Substitutions in a nanobody designed against the sigma factor SigS

The starting design is a 118-residue nanobody modelled against a largely helical surface of SigS, an RNA polymerase sigma factor from Bacillota, which it meets mainly through CDR2 and CDR3. The structures and binding effects described here may be plausible, but all are computed and none is measured.

Target sequence: MNDNVAICDEELLKRIKNGDSSAEELLINGYLNTVRVCTRPFFLMGGDNEDLIQEGLLGLLSAIRNYDSSKEVAFYPYAVRCIKNNLISAVKTYSRKKHQPLNDGVSLEYILSEESKPNVQQEARSFRRIPEDLILARESEEEFYSTISRHLSDYENEILVLYLDGFSYASIAETLGKQIKSIDNAVQRIRRKLARQFQP

Starting nanobody: EVQLVESGGGLVQPGGSLTLSCAASGFTFDYYAMAWYRQAPGKKRELVAGITSFGVPFYMDSVKGRFTISRDNAKNSVYLQMNSLRAEDTAVYYCAARLRFNPDVAYWGQGTLVTVSS

Computed backbone of the complex, before any changes:
Amino acid sequence: MNDNVAICDEELLKRIKNGDSSAEELLINGYLNTVRVCTRPFFLMGGDNEDLIQEGLLGLLSAIRNYDSSKEVAFYPYAVRCIKNNLISAVKTYSRKKHQPLNDGVSLEYILSEESKPNVQQEARSFRRIPEDLILARESEEEFYSTISRHLSDYENEILVLYLDGFSYASIAETLGKQIKSIDNAVQRIRRKLARQFQP
Amino acid sequence: EVQLVESGGGLVQPGGSLTLSCAASGFTFDYYAMAWYRQAPGKKRELVAGITSFGVPFYMDSVKGRFTISRDNAKNSVYLQMNSLRAEDTAVYYCAARLRFNPDVAYWGQGTLVTVSS
């Protein structure tokens, strides 16, 4: 009987500090959905999904390695902040690296392979110029919603609320009585509208 | 220990009103989206209304204009004001909590029965 399914974050973190790499993998896997949801505001503002997930995972790894259990903050909110901060930092770095043509990012394959590939010519980063002052900080989420919602239709705003709150496309479709493709099409329309409104 | 405790259910006449309450404990309430689901006899459980972790409400079409969801983060509570009740609103109503960035419901309440009958 495998009882690692019920292990809480704090126990996994203790095991990780004691060198248990299996505990690290379990904690990462338990946060993959959280990472995906954290990238959603950045995706709406024009980011590439695969690049955003990669940066979010790096933020999660940083949270795991830097978490101080003696502080009064639980791991979950700390991890979310680290993931978001890493995504914000990547946006800023991409903007500055516009004048540096080399080594723009870190791939999941590179991290997992444990091999370094110096001088790898990267494709142009697909991070668009996301308005960083709209994405900054966790407490800005209400401000983010209110700012972008006035540019969207009523239908798009219904989808936006559920989407930013972390609902899957299937759940949004069921809730609104629509097909999943209609939800995907609406998210793409939102992305296009926001690109026009907030392009650099 | 996480708990979601619903209250306020009961028997009400068609056209009447009820307020459901859900008191939460054992987790950091501000990081959770809260929702009300309902399950009528012989039906699957369905979403009724929700409120995001940052306070934006949303409703199924069948209850828009009749139901109002609200949250009080200082009291770790979520409320469902149900007006103009109809027989089809008869169901067991469940409080649900979902982490802001997690698509799955993390916690369910035990449910409270609402019966709309003459």
């Amino acid at each position: 009987m495998n009882d690692n399914v019920a292990i809480c974050d704090e126990e996994l973190l203790k095991r990780i500090k004691n060198g248990d790499s299996s505990a690290e993998e379990l904690l990462i896997n338990g946060y993959l959905n959280t990472v995906r949801v954290c990238t959603r505001p950045f995706f709406l503002m024009g980011g590439d999904n695969e690049d955003l997930i990669q940066e979010g995972l790096l933020g999660l790894l940083s949270a795991i390695r830097n978490y101080d259990s003696s502080k009064e903050v639980a791991f979950y909110p700390y991890a979310v902040r680290c993931i978001k901060n890493n995504l914000i930092s990547a946006v800023k770095t991409y903007s500055r690296k516009k004048h540096q043509p080399l080594n723009d990012g870190v791939s999941l394959e590179y991290i997992l392979s444990e091999e370094s590939k110096p001088n790898v010519q990267q494709e142009a980063r697909s991070f668009r110029r996301i308005p960083e002052d709209l994405i900054l900080a966790r407490e800005s989420e209400e401000e983010f919603y209110s700012t972008i919602s006035r540019h969207l239709s009523d239908y798009e705003n219904e989808i936006l609320v559920l989407y930013l709150d972390g609902f899957s496309y299937a759940s949004i479709a069921e809730t609104l009585g629509k097909q999943i493709k209609s939800i995907d099409n609406a998210v793409q329309r939102i992305r296009r509208k926001l690109a026009r409104q907030f392009q650099p | 220990e996480v708990q979601l405790v619903e209250s306020g259910g009961g028997l009400v006449q068609p056209g009447g009103s009820l307020t459901l309450s859900c008191a939460a404990s054992g987790f950091t309430f501000d990081y959770y989206a809260m929702a009300w689901y309902r399950q009528a006899p012989g039906k699957k459980r369905e979403l009724v209304a929700g409120i995001t972790s940052f306070g934006v409400p949303f409703y199924m079409d069948s209850v828009k204009g009749r139901f109002t969801i609200s949250r009080d983060n200082a009291k770790n509570s979520v409320y469902l004001q149900m007006n103009s009740l109809r027989a089809e609103d008869t169901a067991v109503y469940y409080c649900a909590a979902r982490l802001r960035f997690n698509p799955d419901v993390a916690y369910w309440g035990q449910g409270t029965l609402v019966t709309v009958s003459s």

Numbering is sequential along each chain and follows no antibody scheme. CDR2 lies against target Tyr145, Val161, Leu162 and Asp165, while CDR3 reaches target Asn33, Val37, Tyr76, Glu141 and Phe167. Framework Lys64 forms a salt bridge with target Glu158. Every substitution is in the nanobody, and each variant is built on and compared with the baseline, the best design up to that point.

The first variant has histidine in place of Arg100, which pairs with target Glu141 near the like-charged Lys84, and glutamine in place of Pro103, which rests on target Asn33. It is predicted to impair binding. No reliable placement emerges, so loss of the salt bridge is only a possible cause.

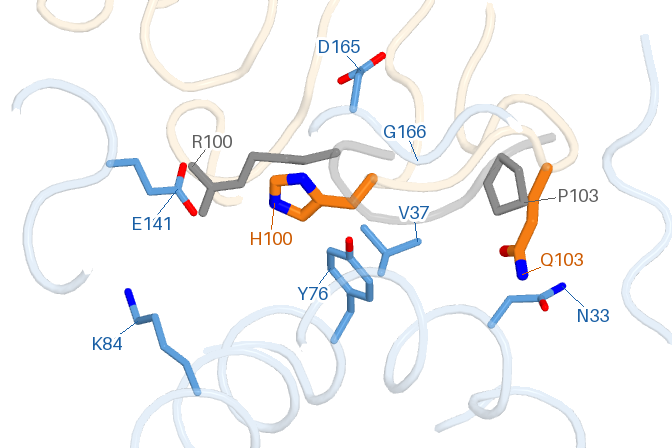
His100 and Gln103 near target Asn33, Lys84 and Glu141, with old side chains gray, new ones orange and target residues blue. Here and below, any dashes link polar atoms that lie close in one sampled model; some don't hold up in repeat predictions, and the text doesn't count them.

Valine in place of Thr52, which touches target Asp165, is combined with glycine in place of Phe101, which lies against target Val37, Val80, Lys84 and Glu141. This variant comes out far ahead in the prediction and becomes the baseline. The nanobody shifts: Val52 reaches target Val161 as well as Asp165, and Gly101 makes a backbone-to-backbone hydrogen bond with Asp165. Nanobody Ser53 also bonds to that aspartate, and Tyr31 takes over from Leu99 against target Tyr76. Removing the ring may let the loop backbone approach the target while valine adds nonpolar packing, though the two effects are not separated.

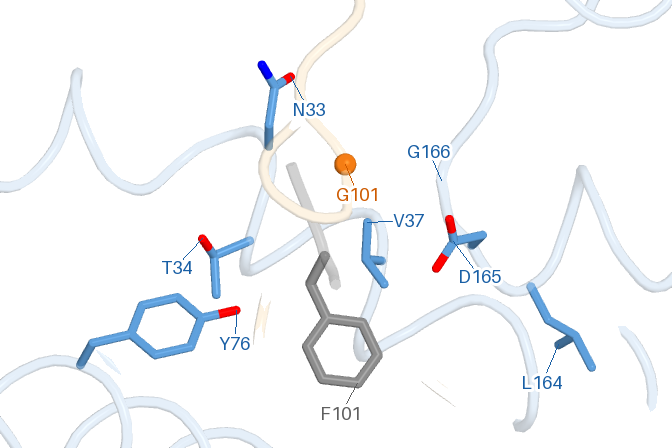
Glycine in place of Phe101, with target Asn33, Val37 and Asp165.

The next variant carries alanine in place of Val52 and threonine in place of Val56. Both valines touch target Val161, with the former also meeting Asp165 and the latter Tyr145. The pair is predicted to be strongly deleterious, and the complex cannot be modelled with confidence. Shortening one side chain and making the other polar probably weakens the cover over this hydrophobic patch.

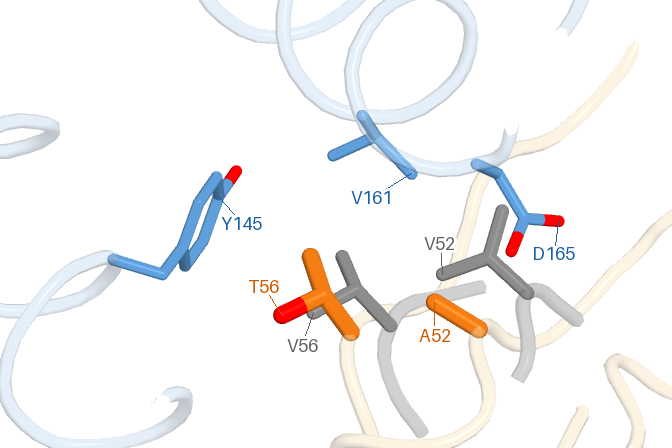
Ala52 and Thr56 in place of valines, with target Tyr145, Val161 and Asp165.

Isoleucine in place of Gly101, the backbone partner of target Asp165, accompanies glycine in place of Pro103, which grazes target Asn33. The prediction puts this variant behind. In a shifted pose, Ile101 meets target Pro118 and Gly103 brushes target Phe167 and Ser171. Nanobody Asn102 gains hydrogen bonds to target Ser168 and Ser171, but Asp165 loses its bond to position 101 and its salt bridge with nanobody Arg98. A branched side chain may not fit where glycine sits.

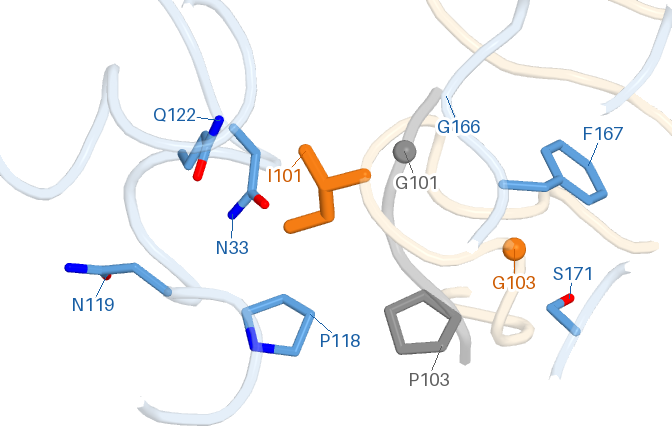
Ile101 and Gly103 with target Pro118, Phe167 and Ser171, the old nanobody overlaid on the new pose.

Tryptophan in place of Phe58, which contacts target Leu162, is paired with methionine in place of Arg100, which touches target Val37 and Asp165 and pairs with Glu141. Together they are predicted to be harmful. Trp58 extends to target Phe167 and Thr175, and Met100 keeps the Val37 contact and adds a backbone hydrogen bond to target Tyr76. However, the salt bridge disappears, and nanobody Ser53 and Phe54 let go of Asp165. These losses seem to outweigh the added packing.

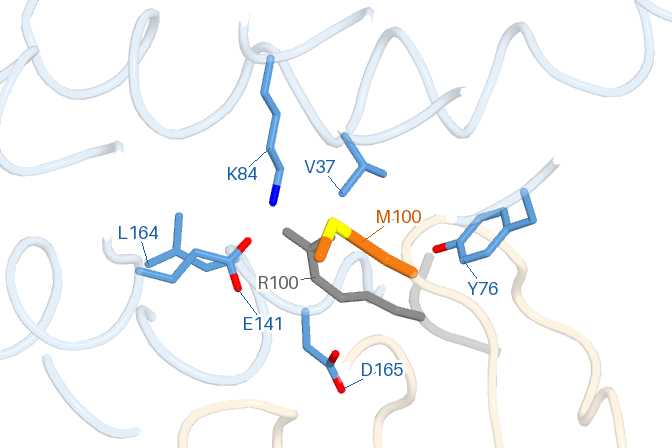
Methionine in place of Arg100, with target Val37, Tyr76, Glu141 and Asp165.

Another variant has tyrosine in place of Val56, which sits on target Tyr145 and Val161, and leucine in place of Phe58, on target Leu162. It is predicted to impair binding. Tyr56 keeps both neighbours and hydrogen-bonds to Tyr145, and Leu58 touches target Glu158 and Leu162, while nanobody Phe54 loses contact with target Asp165. The contacts offer no clear explanation.

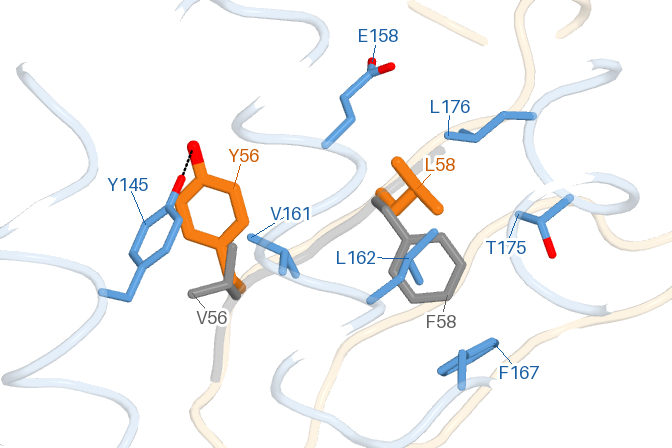
Tyr56 and Leu58 with target Tyr145, Glu158, Val161 and Leu162.

Threonine in place of Ser53, which hydrogen-bonds to target Asp165, comes with asparagine in place of Pro103, in light contact with target Asn33. The combination is predicted to be beneficial, and both substitutions join the baseline. Thr53 preserves the bonds and also packs against Asp165, while Asn103 hydrogen-bonds to target Ser168 and Ser171. Threonine retains a hydroxyl while adding a methyl group, and the asparagine amide suits the two serines, so either change could account for the gain.

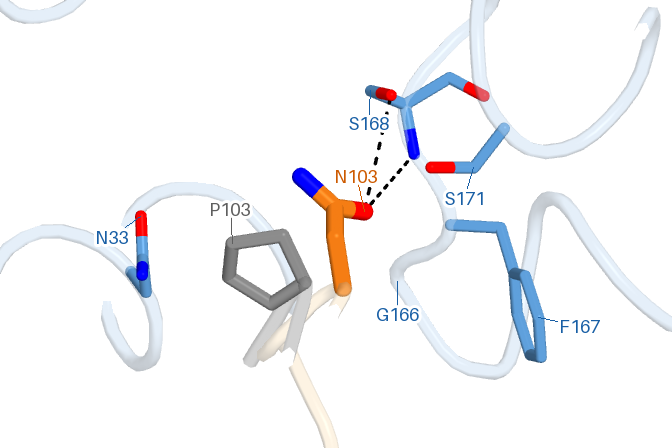
Asparagine in place of Pro103, with target Asn33, Ser168 and Ser171.

Next come methionine in place of Tyr31, which lies on target Tyr76 and Pro77, and tyrosine in place of Arg98, which touches target Phe167 and holds Asp165 by a salt bridge and a hydrogen bond. The result is predicted to be neutral, and the baseline stands. Met31 and Tyr98 keep the packing of their predecessors, and nanobody Asn103 settles against target Ser168. The arginine's polar bonds are gone, which suggests that they are dispensable or compensated.

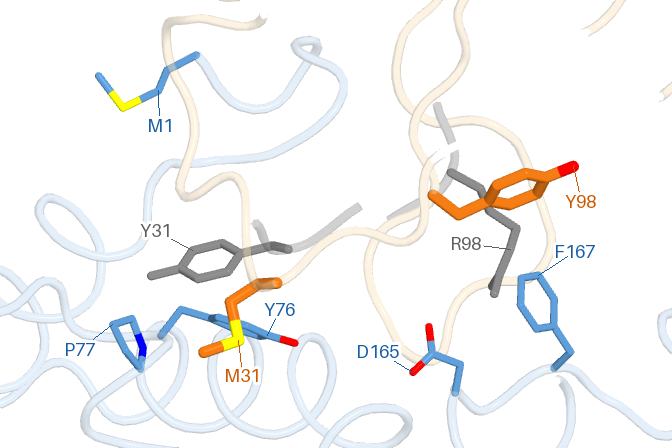
Met31 and Tyr98 with target Tyr76, Pro77, Asp165 and Phe167.

Isoleucine in place of Leu99 and phenylalanine in place of Tyr107 alter two CDR3 residues that have no persistent contact with the target. This variant falls far behind in the prediction. Ile99 reaches target Val5 and Tyr76, and Phe107 skims target Asn2, but nanobody Thr53 and Phe54 lose their packing against target Asp165, as Arg100 does against Val37. Even conservative changes may disturb the way the loop seats the rest of the interface.

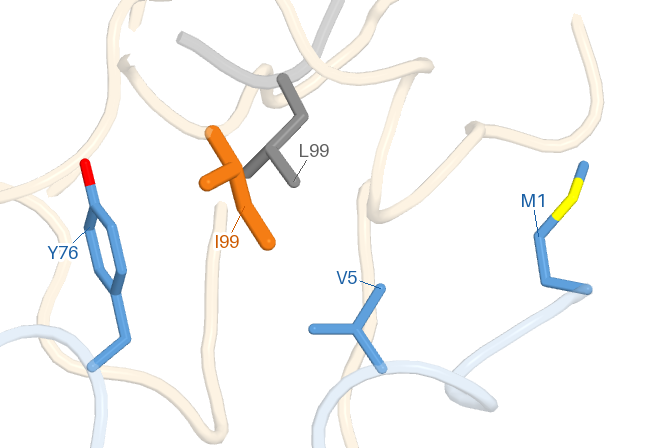
Isoleucine in place of Leu99, with target Met1, Val5 and Tyr76.

Isoleucine is then introduced in place of both Phe54 and Gly101. The phenylalanine spans target Glu141, Glu142, Tyr145, Leu164 and Asp165, and the glycine backbone bonds to target Asn33 and Asp165. The changes are predicted to impair binding severely, leaving no dependable model of the complex. Loss of a broad ring, crowding at position 101, or both may be responsible.

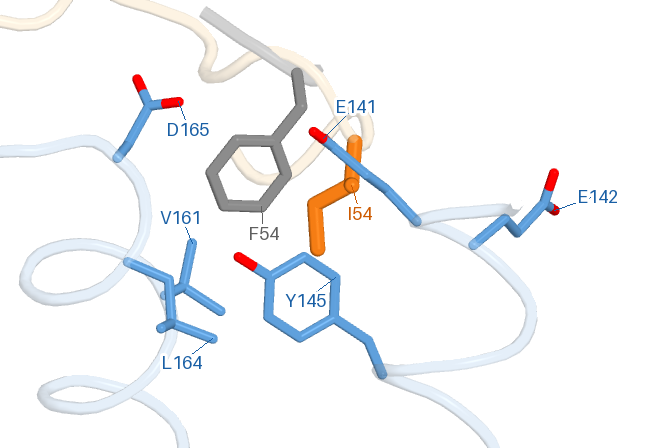
Isoleucine in place of Phe54, with target Glu141, Glu142, Tyr145 and Leu164.

Lysine in place of Phe54, on that same patch, is combined with tyrosine in place of Arg98, the partner of target Asp165 and Phe167. The pair is predicted to be very harmful, and the nanobody's position becomes uncertain. Because Tyr98 appears earlier in a neutral variant, lysine is the likelier cause. Despite the acidic residues nearby, the site seems to prefer a flat nonpolar ring to a flexible positive side chain.

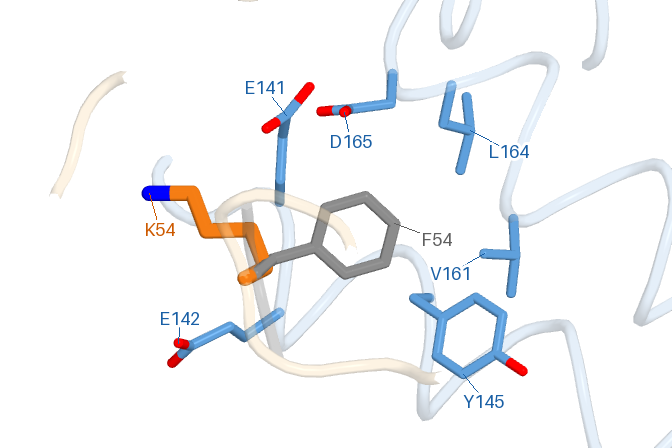
Lysine in place of Phe54, with target Glu141, Glu142, Tyr145 and Asp165.

A further variant has glycine in place of Arg98, which engages target Asp165 and Phe167, and aspartate in place of Gly101, which bonds to target Asn33 and Asp165. It comes out far behind in the prediction. Gly98 makes no lasting contact, and Asp101 sits against target Asn33 and Thr34, bonding to the latter instead of Asp165. Nanobody Arg100 leaves target Val37, and Asn103 loses a bond to target Ser168. A carboxylate may be unwelcome near Asp165, and glycine at position 98 may loosen the loop.

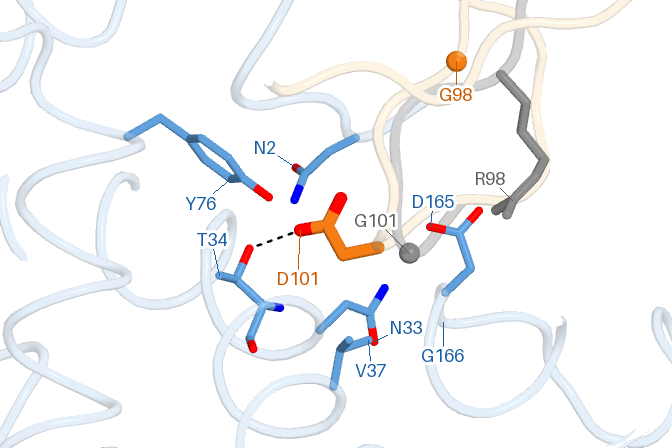
Gly98 and Asp101 with target Asn33, Thr34, Val37 and Asp165.

Serine in place of Thr53, which bonds to and packs against target Asp165, is paired with leucine in place of Phe54, whose contacts stretch from target Glu141 across Tyr145 to Asp165. The effect is predicted to be deleterious. Ser53 keeps the hydrogen bonds without the packing, and Leu54 reaches only target Glu141 and Glu142. Both side chains are smaller, and the reduced coverage probably explains the decline.

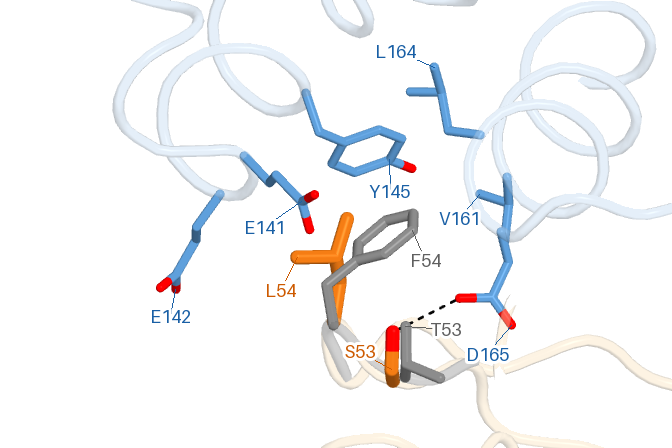
Ser53 and Leu54 with target Glu141, Glu142, Tyr145 and Asp165.

Isoleucine in place of Thr28 in CDR1 accompanies arginine in place of Tyr107 in CDR3, neither original residue touching the target consistently. A large impairment of binding is predicted. Ile28 finds target Val73 and Arg107 stays out of contact, while the nanobody shifts, losing the Tyr31 contact with target Tyr76 and the backbone bonds from Thr53 and Gly101 to target Asp165. Both variants that replace Tyr107 fare badly, hinting at a role in supporting CDR3, although neither isolates it.

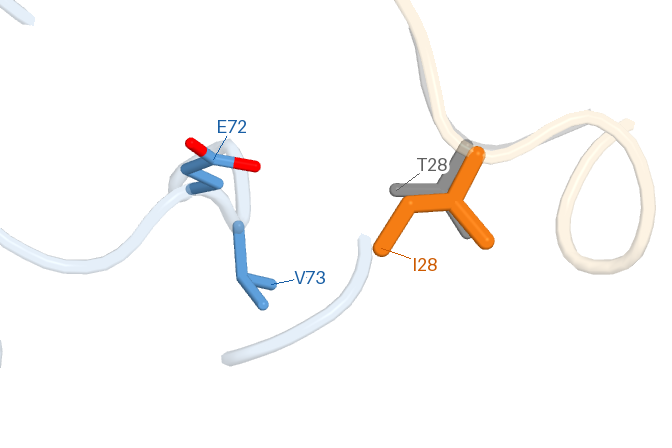
Isoleucine in place of Thr28, with target Glu72 and Val73 and the old nanobody overlaid on the new pose.

Another variant puts isoleucine in place of both Val56, which rests on target Tyr145 and Val161, and Arg98, which bonds to target Asp165 and leans on Phe167. It is predicted to improve binding and becomes the baseline. Ile56 keeps the valine's partners, and Ile98 retains only the Phe167 contact. Nanobody Phe54, Phe58 and Leu99 gain packing against target Val161, Thr175 and Tyr76, respectively. A closer nonpolar fit appears to more than repay the lost salt bridge, with the share of each substitution unknown.

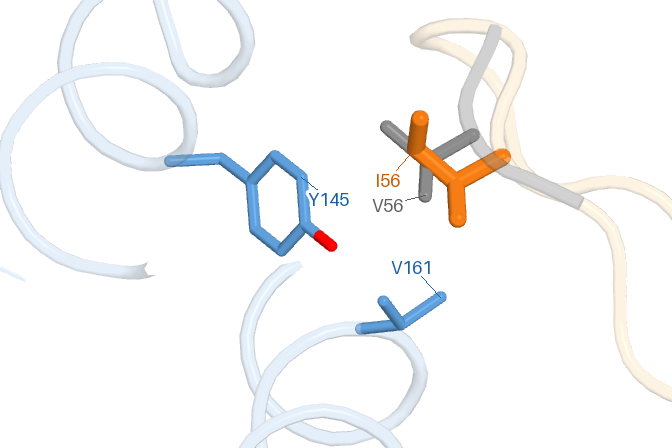
Isoleucine in place of Val56, with target Tyr145 and Val161.

Leucine in place of Ala33, which lightly touches target Asp165 and Phe167, is combined with phenylalanine in place of Gly101, whose backbone now bonds to target Arg36 and Asp165. This is predicted to be strongly deleterious. The nanobody adopts a different pose, with Leu33 making no stable contact and Phe101 lying among target Pro41, Leu134, Ile135, Glu141 and Phe144. Added bulk near Asp165 probably prevents the earlier arrangement, and the ring's new contacts do not appear to compensate.

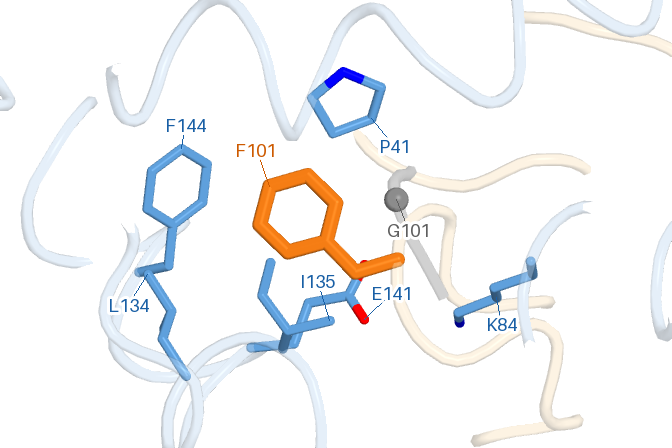
Phenylalanine in place of Gly101, with target Pro41, Leu134, Ile135 and Phe144 and the old nanobody overlaid on the new pose.

The best design overall carries Val52, Thr53, Ile56, Ile98, Gly101 and Asn103. It comes out far ahead of the starting design in the prediction, and its interface is modelled with confidence.

Final nanobody: EVQLVESGGGLVQPGGSLTLSCAASGFTFDYYAMAWYRQAPGKKRELVAGIVTFGIPFYMDSVKGRFTISRDNAKNSVYLQMNSLRAEDTAVYYCAAILRGNNDVAYWGQGTLVTVSS

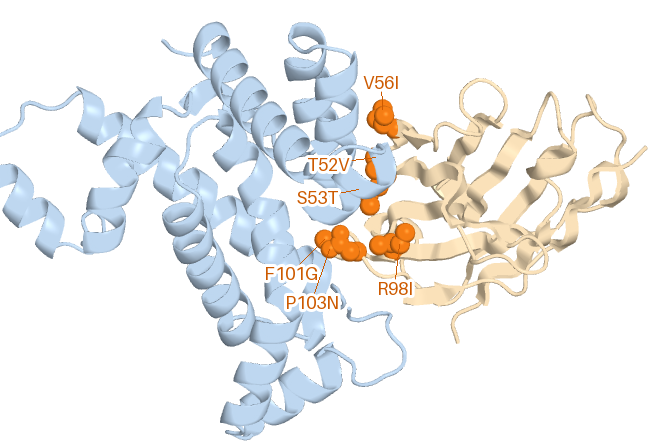
The whole final complex, with the target pale blue, the nanobody pale orange and side chains that differ from the start as orange spheres.

The predictions favor a binder organized around target Asp165, with a hydroxyl-bearing residue at nanobody position 53 and glycine at 101 to bring the two backbones together. Beside this, they favor a nonpolar CDR2 face over target Tyr145, Val161 and Leu162, made of branched aliphatic side chains at 52 and 56 and phenylalanines at 54 and 58. In CDR3, the preferred arrangement has arginine at 100 for target Glu141 and Asp165, asparagine at 103 for target Ser168 and Ser171, and a side chain at 98 that covers target Phe167 but need not be charged.

Because the substitutions come in pairs, these preferences for single positions remain inferences. The predictions argue against adding a bulky or acidic side chain at nanobody position 101, removing the ring at 54, making 52 and 56 smaller or more polar, and replacing Arg100 or Tyr107. They also disfavor gaining contacts at the edge of the site at the expense of those that positions 53, 54 and 101 make with target Asp165.